The starting design was a 90-residue minibinder directed at a lipocalin-like domain-containing protein from Nitratireductor sp. The structures and binding effects described here are computational estimates, and only experiments could confirm them.

Target sequence: MRPFAAIAIAVLGLGMSVSPASAAGDDPFETIRGKWRGSGTMSFTDGTKQRIACSSQYTGSASQLGLVIACKSSISEITLSARLSANGGNLLGTWEEKTYKAIGSVSGKATENKIRFYIGGYVLGTMTVNYNKSRQQVVISTKGIPLKDLTIAMKRQ

Starting binder sequence: DEEIEKQVDKVLEQLKDKLSEEDLKKMRIYLEGQVAQANDPNKYYPGEEIFKNLKTYEERKKFFSSVVEIRLKHNIGFIYIEDGKLVLVL

The two are predicted to dock like this:
């Protein structure tokens, strides 16, 4: 008679104790991390508009989000950066912009494929990021500087 | 002005038991700047006029970082402008 049953029980018992991986949402920024490139439109308070070329990079971990968005045309340049702490889907940190030498605080809410930012400090505004694995759209609205709106469409680089 | 001060006072009353007097002063400067921007965006360049006592980039960075630290320490989640008025979500 084979001792097969005793060995099989011991192996199954050890293998059955491993829990499955955590559910989705453990790292809400996994899909957006990396480099992106695209183009957009700046709209100004005087009614003028400019086409711009943009790049962005998202870095960090499940508990921290770093971002840089850089855009330029023949006559305009915007370099926005931010560093935020994350707790679940809630974000809070600082932002800065190089051209206007603007700086302030920023809060945000991350959901599955969207991050909404509330911009305060030197400039008042909002930034909404909608994205998936291959595409990203950024919409920025501001008050108190000549820039009024910025809409950007990007693909993963 | 008096209307801006009234809106900010209303929000700070909700925070007064959480924040030190020094931190309340910082939050007042920050919130008054935000309401002024929201109410008349064409009158102010936000940083140059509203925060003119923060003369260098490093002073501005230090100030806004301290506002973030206060909000993190006390779980002050969202402060935003809706219809020209401050809204605090704890």
């Amino acid at each position: 008679m084979r001792p097969f049953a005793a060995i099989a029980i011991a192996v199954l018992g050890l293998g059955m104790s491993v829990s499955p991986a955590s559910a989705a949402g453990d790292d809400p920024f996994e899909t957006i991390r990396g480099k992106w490139r695209g183009s957009g439109t700046m709209s100004f308070t005087d009614g003028t508009k400019q086409r711009i070329a943009c790049s962005s990079q998202y870095t960090g971990s499940a508990s921290q989000l770093g971002l840089v968005i850089a855009c330029k045309s023949s006559i305009s340049e915007i370099t926005l950066s931010a560093r935020l702490s994350a707790n679940g889907g809630n974000l809070l940190g600082t932002w800065e912009e190089k051209t206007y030498k603007a700086i302030g605080s920023v809060s945000g809410k991350a959901t599955e494929n969207k991050i909404r930012f509330y911009i305060g400090g030197y400039v008042l505004g909002t930034m909404t990021v909608n994205y998936n694995k291959s595409r990203q759209q950024v919409v920025i609205s501001t008050k108190g500087i000549p820039l009024k709106d910025l809409t950007i469409a990007m693909k993963r680089q | 002005d008096e209307e801006i001060e009234k809106q900010v006072d209303k929000v700070l009353e909700q925070l007064k038991d959480k924040l030190s007097e020094e931190d309340l002063k910082k939050m007042r400067i920050y919130l008054e700047g935000q309401v002024a921007q929201a109410n008349d965006p064409n009158k102010y360049y936000p940083g140059e006029e509203i925060f003119k006592n923060l003369k260098t980039y490093e002073e501005r960075k230090k100030f806004f970082s301290s506002v973030v630290e206060i909000r993190l320490k006390h779980n002050i989640g969202f402060i935003y402008i809706e219809d020209g008025k401050l809204v605090l979500v704890l």

The binder's third helix lay across the target's strands, with F64 against target I103, G104 and G121, and V68, R71 and L72 around target L92. From the second helix, Y30 hydrogen-bonded to target S105. The loop between these helices met target Y122 and I145, while binder F78 and Y80 rested on target Y118.

## Round 1: positions 37 and 45

Changing Q to M at position 37, in the second helix, and Y to I at position 45, in the following loop, gave a predicted gain. The pair was kept in the parent, the best design so far and the base for each new round.

Q37 had hydrogen-bonded to the backbone of target G121 and Y122 and touched L124. M37 traded those bonds for broader packing along target Y122, V123, L124 and K143, a largely nonpolar surface that may suit methionine. I45 lost the tyrosine's contact with target I145 and only grazed G144. Neither mutation was tested alone.

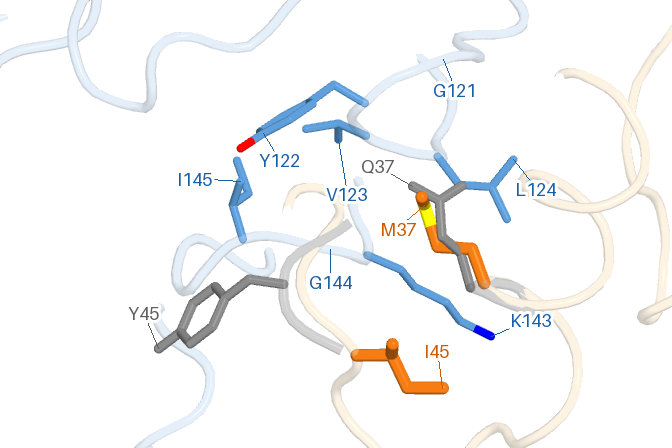
Q to M at 37 and Y to I at 45 near target Y122, L124 and I145, with old side chains gray, new ones orange and target residues blue. These views use one predicted model apiece and draw its polar contacts as dashes; the text follows the consensus of the predictions, so the two can differ.

## Round 2: positions 43 and 44

With K to P at position 43 and Y to E at position 44, both in the same loop, the modelled interface improved. Both were carried forward.

K43 had lacked a stable partner, whereas P43 touched target T45 and made a backbone hydrogen bond with G144. E44 gave up the tyrosine's contact with target G144, kept I145 and P146, and hydrogen-bonded to T45. The backbones of binder M37 and A38 also bonded to target K143. Proline may have stiffened the loop while glutamate supplied a polar anchor, but their contributions could not be separated.

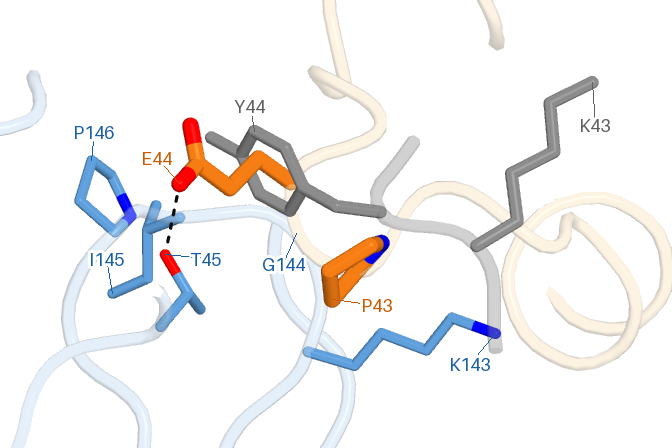
K to P at 43 and Y to E at 44 beside target T45 and K143 to P146.

## Round 3: position 48

E to Q at loop position 48 left the ranking about level, so the parent stayed. Both residues lay against target Y122, and Q48 added a backbone hydrogen bond to it. The negative charge seemed to matter little here.

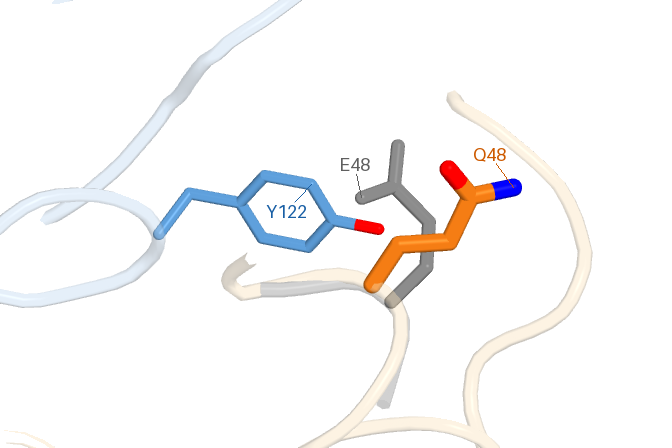
E to Q at 48 next to target Y122.

## Round 4: positions 61 and 64

K to F at position 61 and F to L at position 64, both in the third helix, came out far behind in the prediction and were dropped.

In the parent, K61 formed a salt bridge with target E96 and touched I103, while F64 spanned target I103, G104, G121 and Y122. The mutant could not be placed reliably, so its contacts are unknown. Removing the charge, removing the ring at 64, or both could have been responsible.

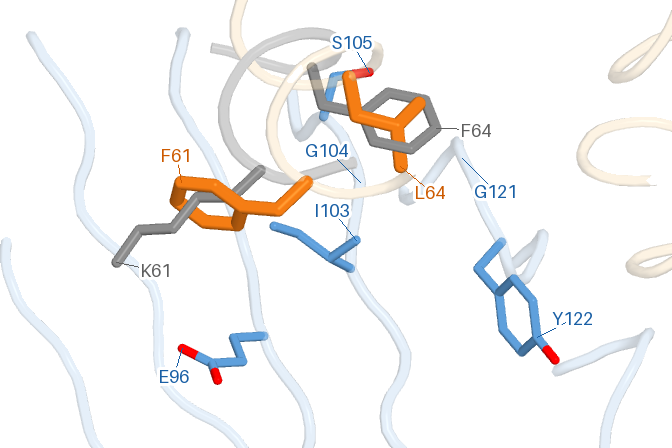
K to F at 61 and F to L at 64 near target E96, I103 and Y122.

## Round 5: position 46

The design with P to N at loop position 46 ranked better and became the parent. Proline had only brushed target G144. Asparagine packed against target Y122 and G144 and hydrogen-bonded to the G144 backbone, which proline's side chain cannot do. Binder G47 also regained a backbone bond with target Y122. A small polar residue probably helped tie the binder's loop to both target loops.

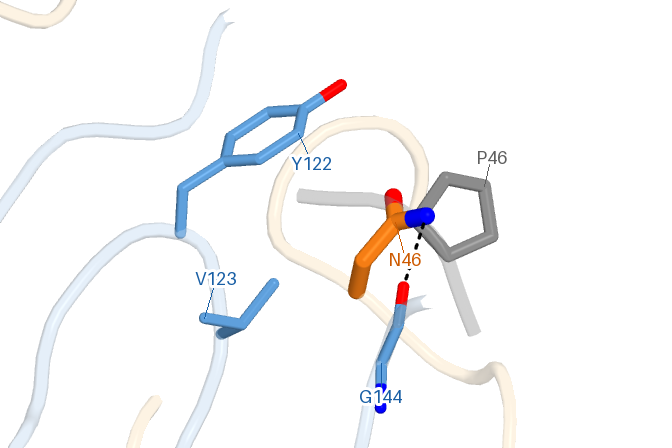
P to N at 46 beside target Y122, V123 and G144.

## Round 6: positions 64 and 80

F to L at position 64, combined with Y to M at position 80 in the first strand, produced a large predicted loss. The parent was retained.

L64 reached the same target residues as F64, and M80 still touched target Y118, although binder E48 lost target Y122. These contacts explain little. Flat rings may have covered the two patches more fully than aliphatic side chains did.

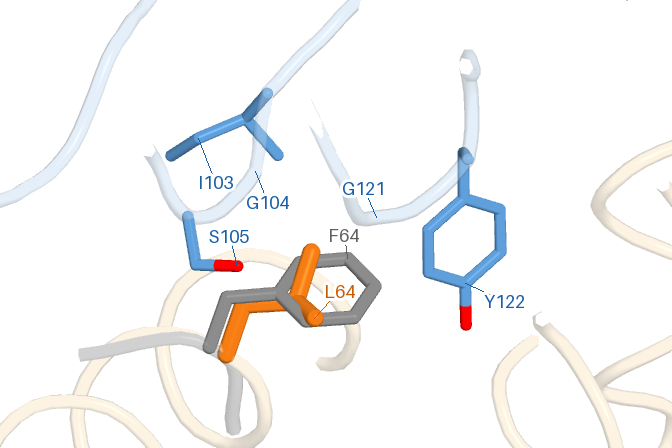
F to L at 64 by target I103, G104, G121 and Y122.

## Round 7: positions 30 and 47

After Y to M at position 30, in the second helix, and G to Q at loop position 47, the modelled interface deteriorated sharply. Neither was kept.

Lacking a hydroxyl, M30 lost the hydrogen bond to target S105 and found no lasting replacement. Q47 packed against target Y122 and bonded to the G144 backbone, but glycine's backbone bond with Y122 disappeared, as did those from binder M37 and P43 to target K143 and G144. Either the missing hydroxyl or the rearranged loop could account for the result.

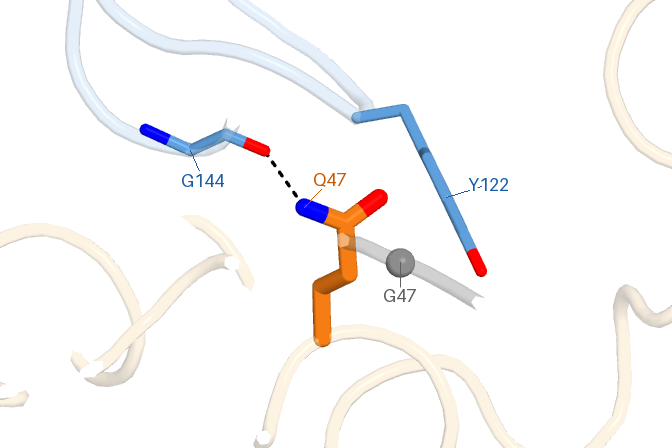
G to Q at 47 near target Y122 and G144.

## Round 8: positions 44 and 46

The loop mutations E to Q at position 44 and N to D at position 46 ranked far worse together and were set aside.

Q44 still bonded to target T45 but left I145 and P146. D46 lost asparagine's hold on target Y122 and G144. Aspartate's side chain cannot donate a hydrogen bond to a backbone carbonyl, a plausible cause, though the change at 44 may also have contributed.

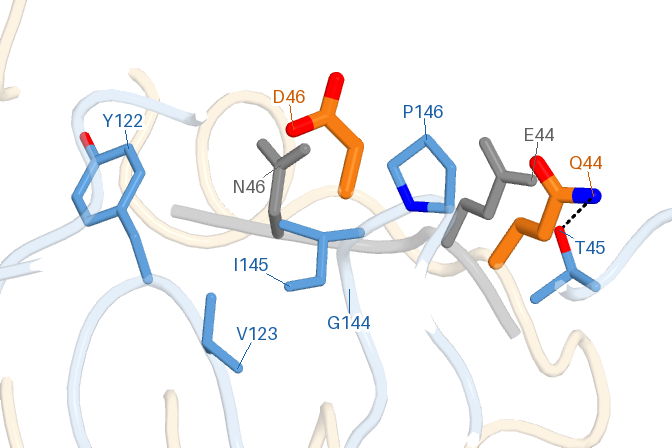
E to Q at 44 and N to D at 46 near target T45, Y122 and G144 to P146.

## Round 9: position 77

G to I at position 77, in the loop after the third helix, brought a large predicted gain and entered the parent.

Glycine had scarcely reached target L92 and S107. Isoleucine packed against L92, joining binder R71 and L72 there. Binder F78 also picked up target N90, and Q34 and I81 met target L124. The new side chain probably filled a gap beside the leucine and buried more hydrophobic surface.

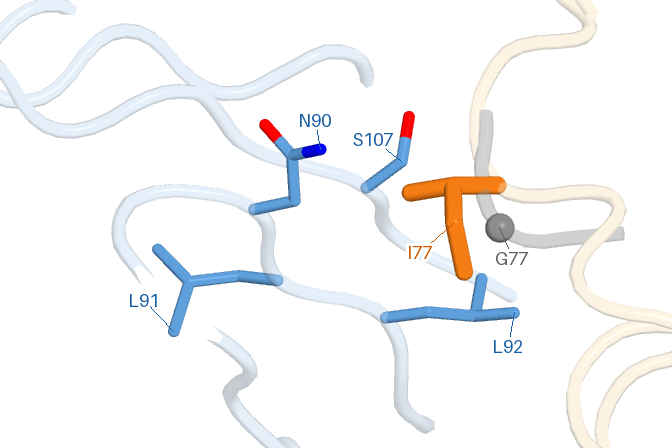
G to I at 77 beside target N90, L92 and S107.

## Round 10: positions 78 and 80

With F to L at loop position 78 and Y to I at strand position 80, the design fell far behind in the prediction. The parent stood.

F78 had covered target N90, S107, G108, K109 and Y118, while L78 reached only G108 and K109. I80 kept tyrosine's contact with target Y118. The reduced coverage suggests that this patch suits a broad ring, although both aromatics were removed at once.

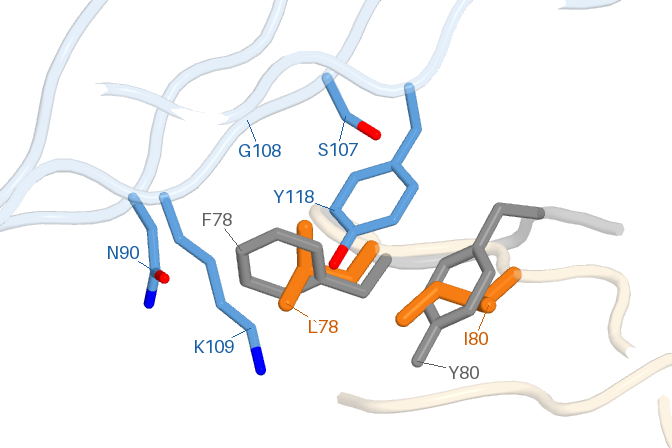
F to L at 78 and Y to I at 80 near target S107 to K109 and Y118.

## Round 11: position 51

F to Y at loop position 51 made no clear predicted difference and was not adopted. Either ring only skimmed target G121, and the hydroxyl found no target partner. Binder K61 lost its salt bridge with target E96 without evident cost, hinting that this bridge was not essential.

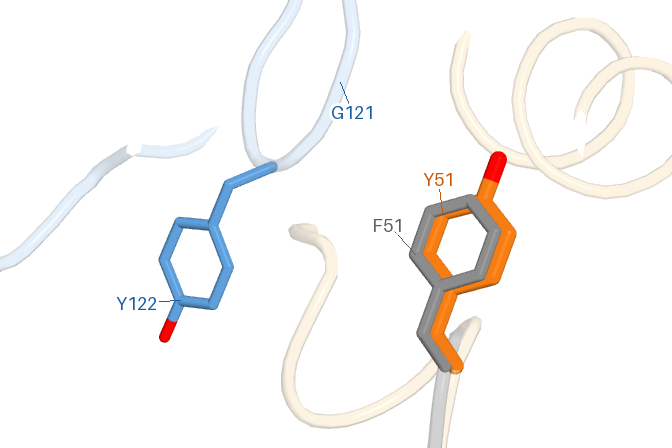
F to Y at 51 near target G121 and Y122.

## Round 12: position 68

V to I at position 68, in the third helix, ranked much worse, and valine stayed. V68 sat against target G93, T94 and S105, whereas I68 exchanged T94 for L92. That modest shift does not fully explain the result, but the space between helix and sheet may be too tight for an extra carbon.

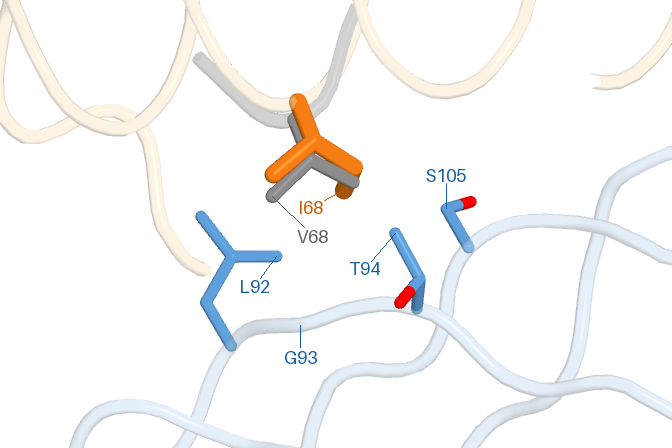
V to I at 68 over target L92, G93, T94 and S105.

## Round 13: positions 34 and 44

A predicted loss followed Q to M at position 34, in the second helix, and E to S at loop position 44. Both were discarded.

M34 kept target L124 but lost glutamine's contact with G120 and its hydrogen bond to the G121 backbone. The short S44 no longer bonded to target T45 and barely reached I145 and P146. Binder N46 also let go of target G144. Either lost polar anchor might have mattered.

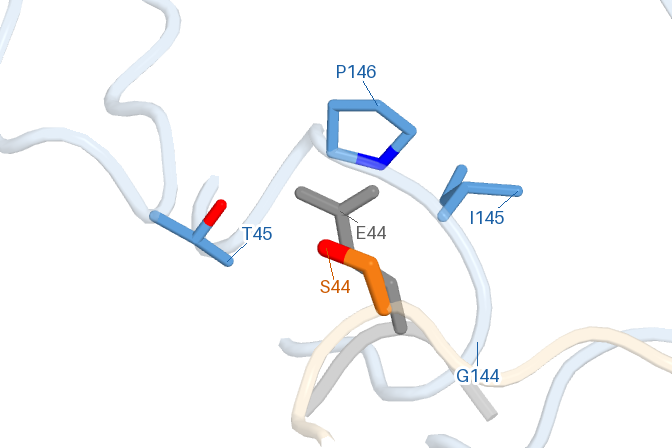
E to S at 44 near target T45, I145 and P146.

## Round 14: position 71

The modelled interface deteriorated greatly with R to H at position 71, in the third helix, so arginine remained. Both residues touched target L92, but with histidine present, binder I77 moved from L92 to target N90 and F64 lost target Y122. Arginine's long, flexible chain may fit the cluster around L92 better than a short, rigid ring.

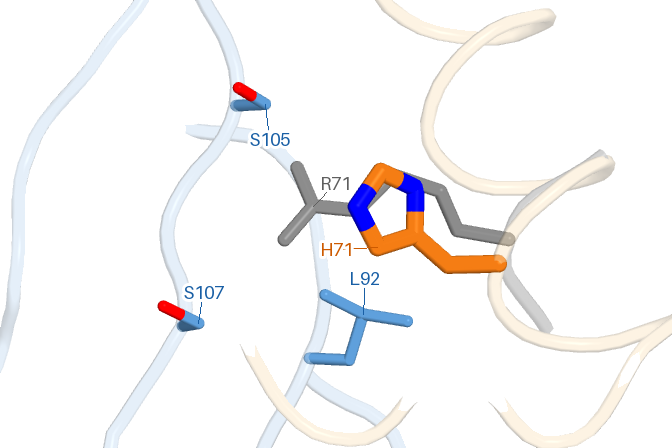
R to H at 71 near target L92, S105 and S107.

## Round 15: position 64

F to I at position 64 came out behind in the prediction and was not kept. Isoleucine held target I103 and G104 but lost G121 and Y122, and binder E44 and N46 loosened their grip on the target's G144 to P146 loop. Binder Y30 gained a bond to target G121, apparently too little to make up for the ring's reach.

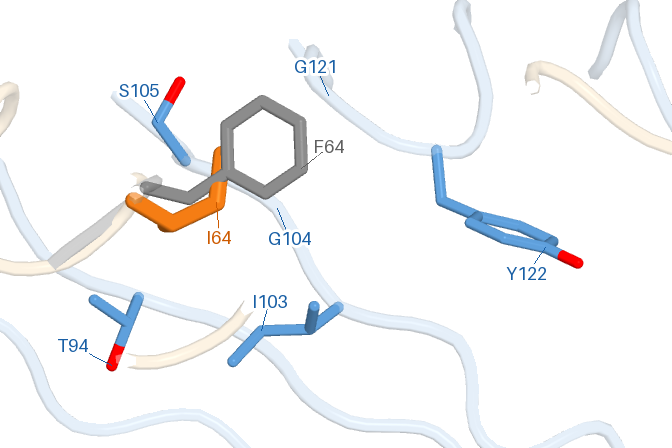
F to I at 64 near target I103, G104, G121 and Y122.

## Round 16: position 47

With G to F at loop position 47, the ranking was essentially unchanged, and the parent was kept. Side-chain packing on target Y122 replaced glycine's backbone bond to it, while binder N46 lost target G144. These effects may have cancelled. The tolerance for bulk casts some suspicion on position 30 in round 7, although glutamine could behave differently at 47.

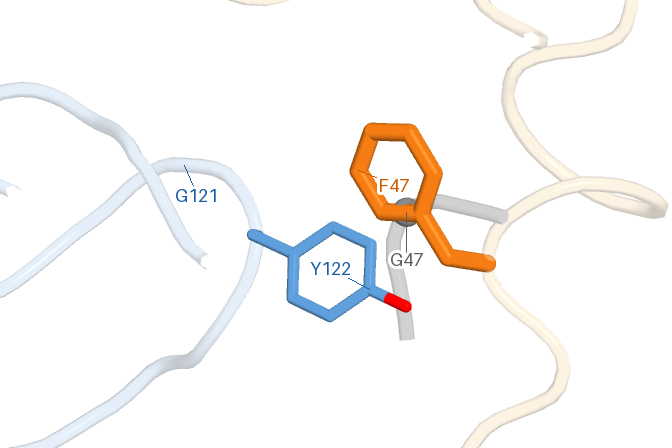
G to F at 47 beside target G121 and Y122.

## Round 17: position 64

On its own, F to L at position 64 caused a large predicted loss and was rejected. Like isoleucine, leucine here kept target I103 and G104 and lost G121 and Y122. Binder M37 and E44 also lost their bonds to target K143 and T45. This mutation could therefore have driven much of the decline in rounds 4 and 6, though leucine did reach the loop in round 6. Across the variants, the ring's shape appeared to matter beyond simple hydrophobicity.

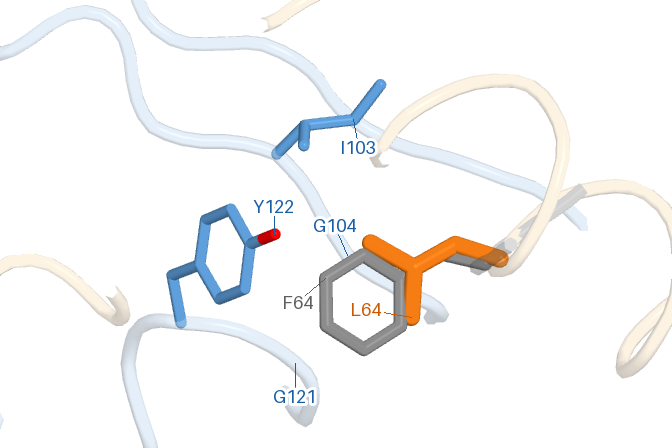
F to L at 64 near target I103, G104, G121 and Y122.

## The final design

The best design came from round 9. It carried M37, P43, E44, I45, N46 and I77, ranked far better than the start, and had a confidently predicted interface.

Final binder sequence: DEEIEKQVDKVLEQLKDKLSEEDLKKMRIYLEGQVAMANDPNPEINGEEIFKNLKTYEERKKFFSSVVEIRLKHNIIFIYIEDGKLVLVL

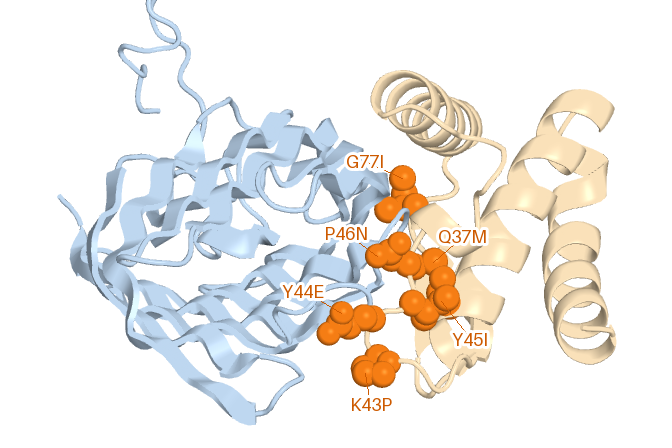
The final complex, with the target pale blue, the binder pale orange and side chains that differ from the start as orange spheres.

## What the predictions favor

Against the target's strands, the predictions favor closely fitted packing. Single mutations support phenylalanine at binder position 64, between target I103 and Y122, a compact valine at 68, and arginine at 71 with isoleucine at 77 around target L92. They disfavor leucine or isoleucine at 64, isoleucine at 68 and histidine at 71.

At the target's loops, they favor hydrogen bonding, most clearly from binder N46 to the backbone of target G144. Paired mutations give less certain support to binder M37 along target Y122 to L124, P43 and E44 by target T45, Y30 at target S105, Q34 at target G121, and aromatics at 78 and 80 over target Y118. Designs that stripped these rings or polar anchors, or placed aspartate at 46, ranked worse. Binder positions 47, 48 and 51 each tolerated a substitution without a predicted gain.